The binder covers a largely nonpolar helix face, edged by arginines and bordered by strands and loops, on a NUDIX hydrolase from Thermoprotei.

Target sequence: MRKCIVASGVLVEDGRVLMIWHRKLGVWLYPGGHVEPNETPREAVVREFKEETGLDVEAVGPVYNLGSGEVSDEPMPMAILLETVRYPQETHLHYDLIFRVRRVGGELREGTWMTPEEVERSRTYENVKRIVRLAVALDSVTSGSGTSLSR

Starting minibinder, 93 residues: NPVARTVRAALDLFEPEAQSAVLFQFVSLYGELKDEARKEQLKDAVRHVAADPELAEGVQRAAALYAGQLISPDFGREVERIFEQHRGQRRRR

Folding the sequences together gives this model.
Amino acid sequence: MRKCIVASGVLVEDGRVLMIWHRKLGVWLYPGGHVEPNETPREAVVREFKEETGLDVEAVGPVYNLGSGEVSDEPMPMAILLETVRYPQETHLHYDLIFRVRRVGGELREGTWMTPEEVERSRTYENVKRIVRLAVALDSVTSGSGTSLSR
Amino acid sequence: NPVARTVRAALDLFEPEAQSAVLFQFVSLYGELKDEARKEQLKDAVRHVAADPELAEGVQRAAALYAGQLISPDFGREVERIFEQHRGQRRRR
């Protein structure tokens, strides 16, 4: 069975997640794609996010501060899932590293801002709905000065 | 406390086996917070988890562990005392 490493990015702004309609799959997903040779998962999510949305992002997440010298910490994904992808002739496993990301530049070319409620009602996977709700909840804790919780 | 409600609601989206991992993500946000009131709200949310008899003991214990590792040793000891004080209440009042 073929195993692929993929990286995905969940961008939350104002209580909404940036989603992409995938024509081939017929579902809404957060941006992401395969990790390429000589590319880290963090680098892959940045590249895929730029290609799919036009936005420049960076991955955010906790680190253990283990880096020193030639070793650096990498942000931990918010989730890692093993996804079964069934093609007509074969089944693939996607090892999906799902990062929280934040915008650092670029111009939005494609994507739709959706609330968790809108994602719940949309055509998508159950794991996507749960990830979106978690990401929005996490973002609501870190919202800036004088912050009220996002809806 | 809106943060405490947010954390508790988020934990409820997941099975007990996953709840300590979800809790880790919330507590790890402490270092990102700049507002002292928000920091205190998150700490209070951690106290609520440690004291909540409806949550699995492993999740309550994780609250104490994460409090110490991700916030401060003193807070970790405080949360551990809260957890120990409420252990006898896990199943019934």

Every structure and every shift in binding here comes from computation, not experiment. Each round makes a substitution in the parent, the best design so far. Target residues are always labelled as such; all others belong to the binder.

## Round 1: Phe14

Problem: May I ask whether tryptophan in place of Phe14 is bad news for binding?

Solution: No, it is predicted to be good news, and this design becomes the parent. Either ring at this loop position rests against target Arg130 and Leu134, but the larger one may cover them better. Elsewhere, Glu32 gains a salt bridge to target Arg100.

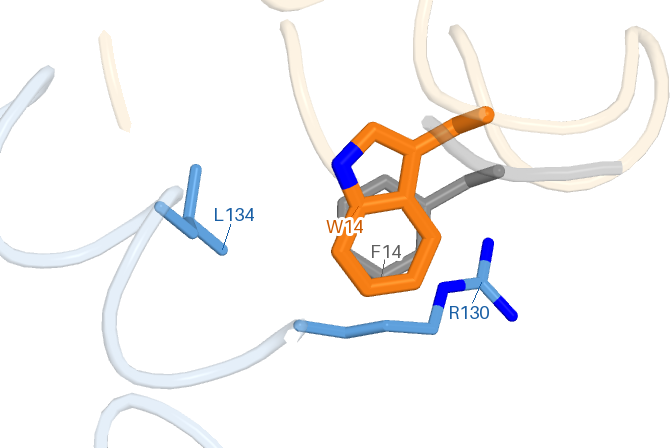
Tryptophan (orange) in place of Phe14 (gray), with target Arg130 and Leu134 in blue. In every panel, a dashed line is a polar contact in that particular model; the text goes by what most predictions agree on, which may be fewer bonds.

## Round 2: Phe24

Problem: Does isoleucine in place of Phe24 undermine what the parent does well?

Solution: Yes, it undermines predicted binding. From helix 2, phenylalanine leans on target Pro62. Isoleucine makes no lasting contact, probably because it lacks the ring's reach.

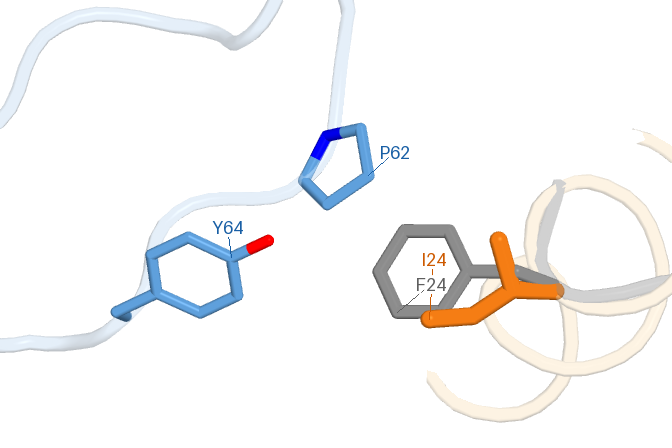
Isoleucine in place of Phe24, with target Pro62 and Tyr64.

## Round 3: Arg38

Problem: Can you tell whether isoleucine in place of Arg38 improves or worsens binding?

Solution: It worsens modelled binding. Arg38, in helix 3, hydrogen-bonds to the backbone of target Ser140, Val141 and Gly144. Isoleucine's side chain cannot donate such bonds and only grazes target Val141.

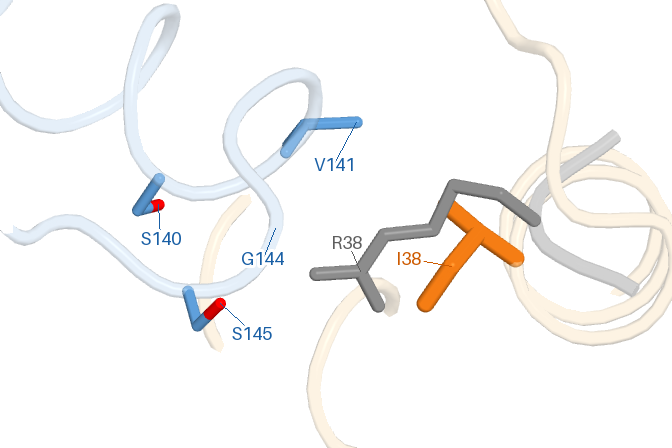
Isoleucine in place of Arg38, with target Ser140, Val141 and Gly144.

## Round 4: Phe26

Problem: Would methionine in place of Phe26 count as affinity-maturing?

Solution: No, predicted affinity erodes sharply. The helix 2 ring lies across target Leu134, Ala137, Leu138 and Val141. Methionine keeps only target Ala137 and Leu138, suggesting that a slender chain cannot fill this broad nonpolar patch.

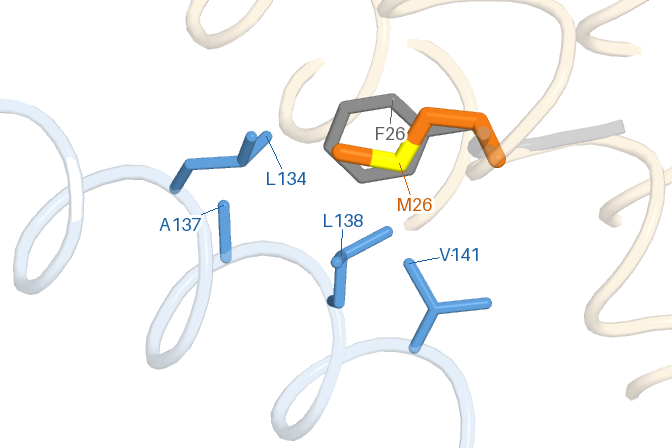
Methionine in place of Phe26, with target Leu134, Ala137, Leu138 and Val141.

## Round 5: Glu15

Problem: Is glutamine in place of Glu15 bad news for binding?

Solution: Yes, the prediction is bad news. This loop glutamate forms a salt bridge with target Arg130. Glutamine, similar in size but neutral, finds no stable partner, so the charge appears to matter.

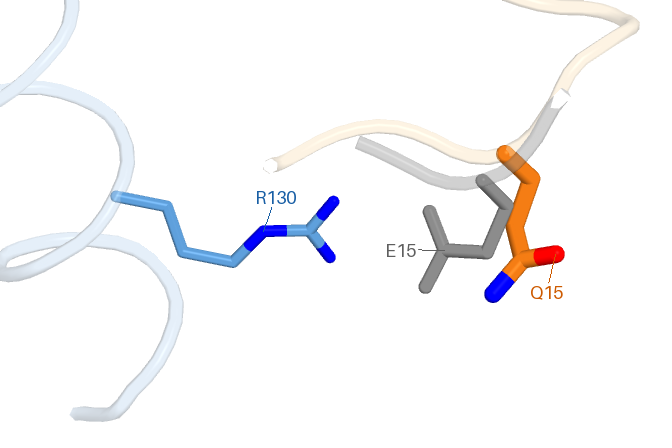
Glutamine in place of Glu15, with target Arg130.

## Round 6: Ser28

Problem: Does valine in place of Ser28 undermine the parent's strengths?

Solution: Yes, modelled binding suffers badly. Both residues touch target Pro62 from helix 2, but the salt bridges from Glu15 to target Arg130 and Glu32 to target Arg100 disappear. The bulkier, branched valine may nudge the binder out of position.

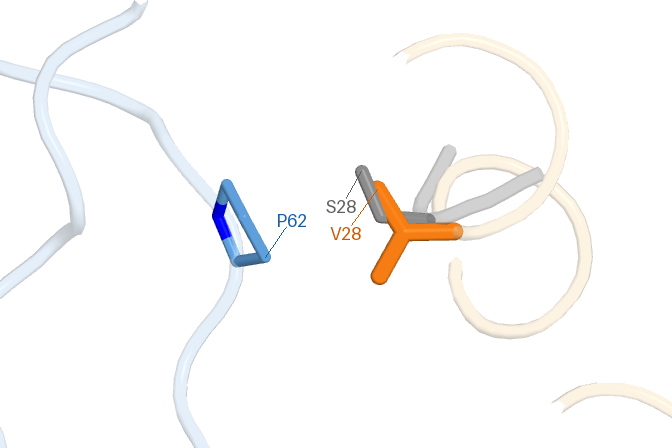
Valine in place of Ser28, with target Pro62.

## Round 7: Gln25

Problem: Does glutamate in place of Gln25 improve or worsen binding?

Solution: It worsens computed binding. Packing from helix 2 against target Met78 and Leu138 survives, but the hydrogen bond to the backbone of target Met78 goes. That bond probably needs glutamine's amide as a donor.

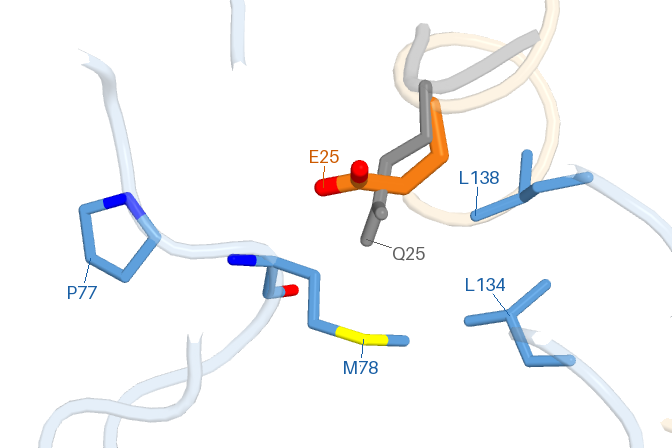
Glutamate in place of Gln25, with target Met78 and Leu138.

## Round 8: Leu29

Problem: Would glutamate in place of Leu29 mature affinity?

Solution: No, expected affinity falls steeply. Leucine, in helix 2, nestles against target Leu138, Val141 and Thr142; glutamate retains only the threonine. It forms a salt bridge with target Arg100 while Glu32 loses its own, apparently sacrificing nonpolar packing just to exchange partners.

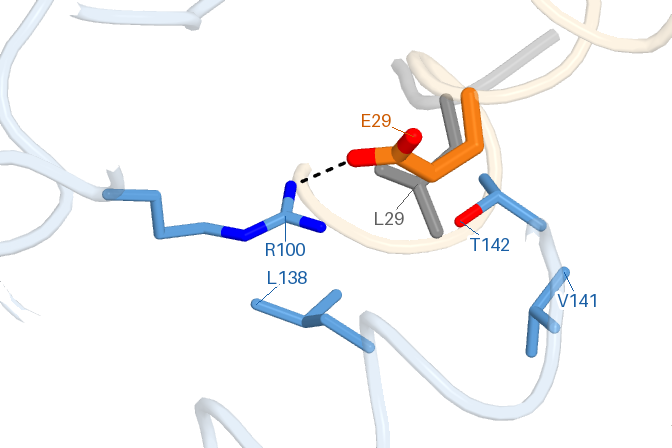
Glutamate in place of Leu29, with target Arg100, Leu138, Val141 and Thr142.

## Round 9: Arg38

Problem: May I ask whether valine in place of Arg38 is bad news for binding?

Solution: Yes, it is predicted to be. Valine touches target Ser145, which seems a poor trade for arginine's backbone hydrogen bonds at the end of the target helix.

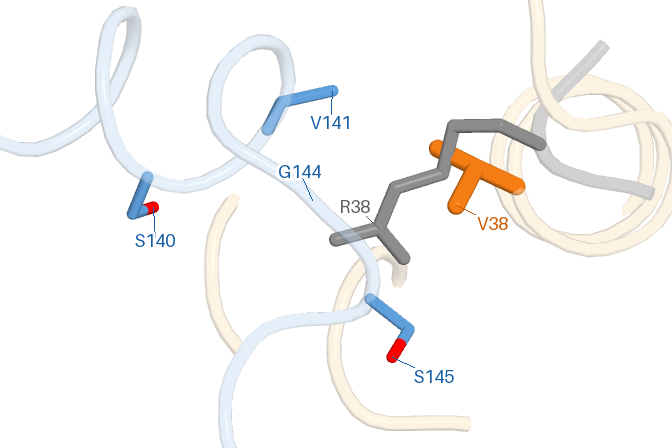
Valine in place of Arg38, with target Ser140, Val141, Gly144 and Ser145.

## Round 10: Leu29

Problem: Does threonine in place of Leu29 undermine the parent's hold?

Solution: Yes, it weakens the predicted hold. Threonine meets target Thr142 but seems too short for target Leu138 and Val141. Arg38 also loses its hydrogen bond to the backbone of target Val141.

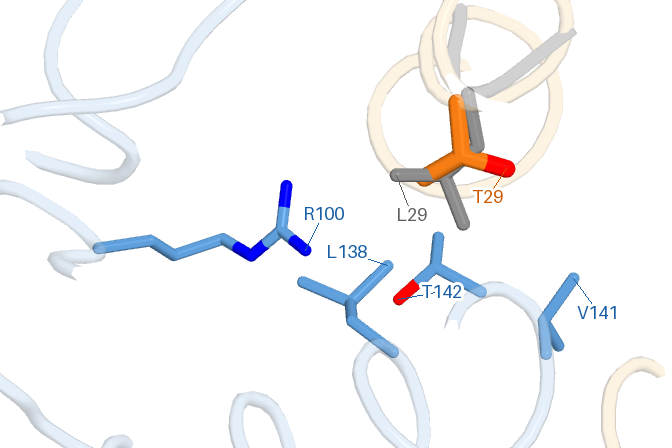
Threonine in place of Leu29, with target Leu138, Val141 and Thr142.

## Round 11: Gln25

Problem: Can you tell whether histidine in place of Gln25 improves or worsens binding?

Solution: Predicted binding worsens. Histidine still sits against target Met78 and Leu138 but misses the backbone hydrogen bond. Its ring can be a donor, so the difficulty is presumably geometric.

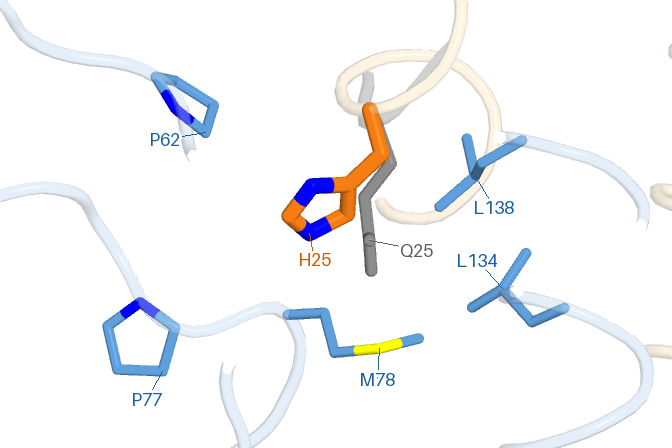
Histidine in place of Gln25, with target Met78 and Leu138.

## Round 12: Gln25

Problem: Would valine in place of Gln25 be considered affinity-maturing?

Solution: No, computed affinity erodes severely. Valine cannot supply glutamine's hydrogen bond to target Met78, which may contribute, but the binder's placement is too uncertain to describe new contacts.

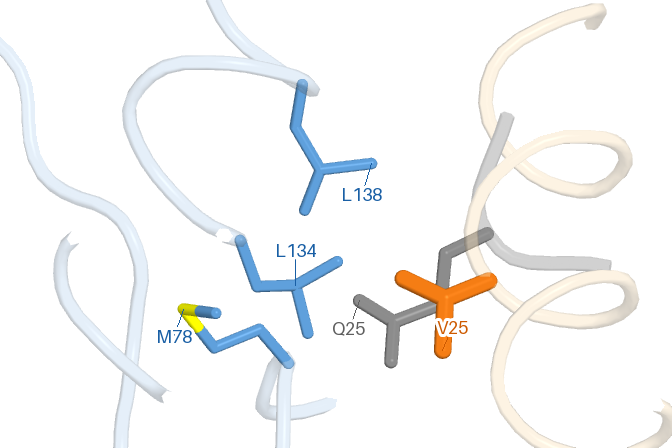
Valine in place of Gln25, with target Met78, Leu134 and Leu138.

## Round 13: Arg38

Problem: Is serine in place of Arg38 bad news for the interaction?

Solution: Yes, it is bad news for modelled binding. Serine can hydrogen-bond, yet makes no persistent contact here. Together with isoleucine and valine, it suggests that bonding to this stretch of target backbone takes both length and donor groups.

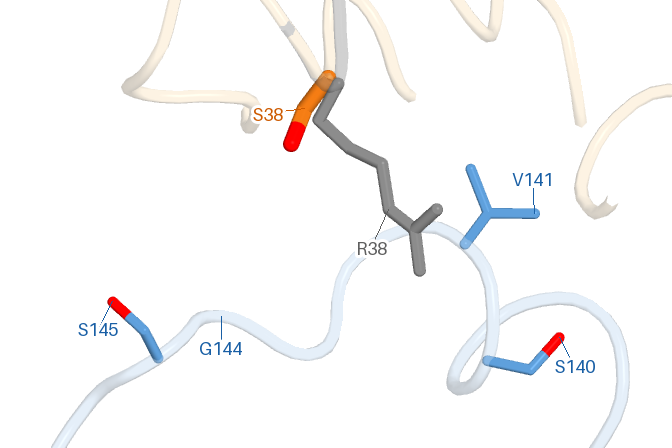
Serine in place of Arg38, with target Ser140, Val141 and Gly144.

## Round 14: Phe26

Problem: Does valine in place of Phe26 undermine what the parent achieves?

Solution: Yes, the predicted loss is large. No reliable binding arrangement emerges, so contacts cannot settle why. As with methionine, losing the ring's broad coverage of the target helix is a plausible cause.

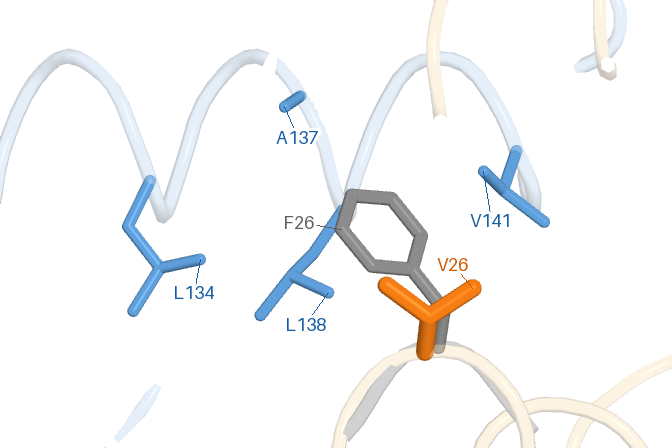
Valine in place of Phe26, with target Leu134, Ala137, Leu138 and Val141.

## Round 15: Leu33

Problem: Does methionine in place of Leu33 improve or worsen binding?

Solution: Neither; the prediction looks neutral, and the parent stays. This loop position keeps its contact with target Val141 and gives up target Thr142, apparently at little cost.

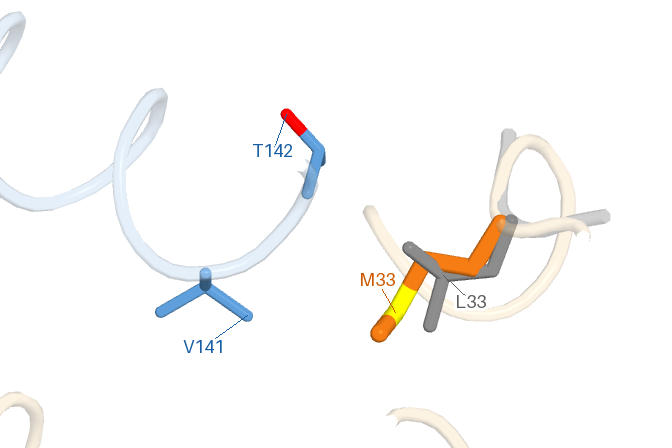
Methionine in place of Leu33, with target Val141 and Thr142.

## Round 16: Glu32

Problem: Would proline in place of Glu32 mature affinity?

Solution: No, expected affinity drops greatly. The salt bridge to target Arg100 and packing against target Thr142 vanish, as does the bond from Arg38 to the backbone of target Val141. Proline may also distort helix 2, so lost charge need not be the whole explanation.

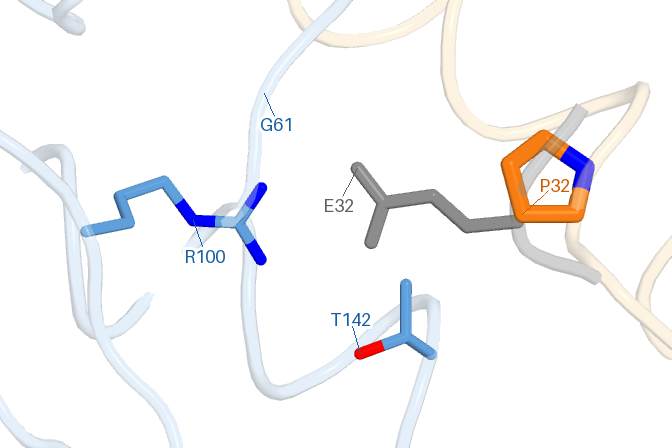
Proline in place of Glu32, with target Arg100 and Thr142.

## Round 17: Leu13

Problem: May I ask whether glutamine in place of Leu13 is bad news for binding?

Solution: No, the prediction is good news, and this design becomes the parent. Both residues lie against target Arg133 from helix 1, so the contacts do not explain the gain. A polar amide may simply suit that charged neighbour better.

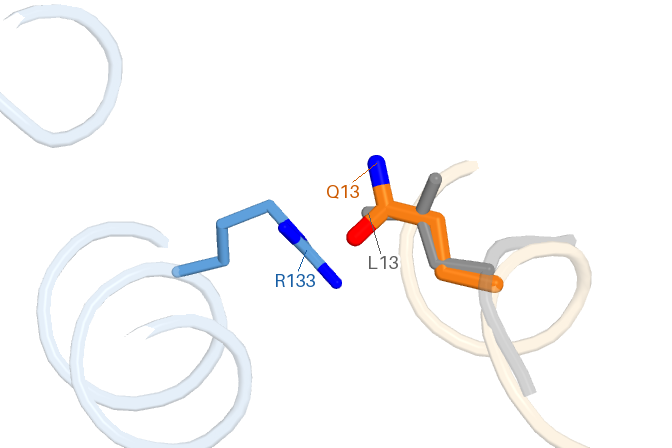
Glutamine in place of Leu13, with target Arg133.

## Round 18: Leu29

Problem: Does glutamine in place of Leu29 undermine what the parent does well?

Solution: Yes, it undermines computed binding. Glutamine hydrogen-bonds to target Arg100 and the backbone of target Leu138, and Gln13 gains a backbone hydrogen bond with target Arg130. However, position 29 loses target Val141, and Glu32 loses its salt bridge. The added bonds apparently cannot compensate.

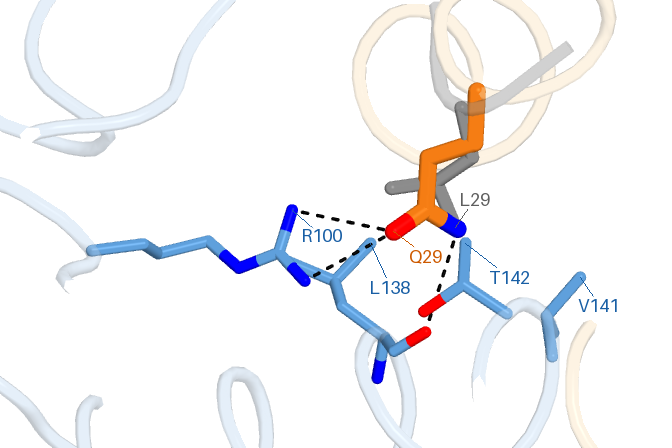
Glutamine in place of Leu29, with target Arg100, Leu138, Val141 and Thr142.

## What the target wants

The best design carries tryptophan in place of Phe14 and glutamine in place of Leu13. It is predicted to bind far better than the starting design, with a confidently modelled interface.

Final sequence: NPVARTVRAALDQWEPEAQSAVLFQFVSLYGELKDEARKEQLKDAVRHVAADPELAEGVQRAAALYAGQLISPDFGREVERIFEQHRGQRRRR

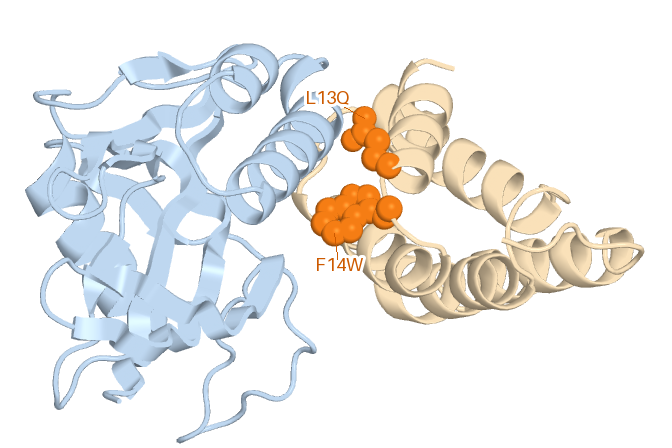
The final complex, with the target pale blue, the binder pale orange and the substituted side chains as orange spheres.

The predictions favor a nonpolar core against the target helix: a broad ring at Phe26 and a leucine at position 29, together covering target Leu134, Ala137, Leu138, Val141 and Thr142. Nearby, position 33 accepts leucine or methionine. Beside target Pro62, they prefer small Ser28 to valine and Phe24 to isoleucine, although Phe24 makes no steady contact in the final model.

Around that core, they favor Gln25 and Arg38 for hydrogen bonds to the target backbone, and acidic Glu15 and Glu32 opposite target Arg130 and Arg100. Large, aromatic Trp14 suits target Arg130 and Leu134, while polar Gln13 suits the position beside target Arg133.

They argue against shrinking the core or making it polar, even when new bonds form, and against shortening or replacing the backbone-binding side chains, neutralizing Glu15, or putting proline at position 32.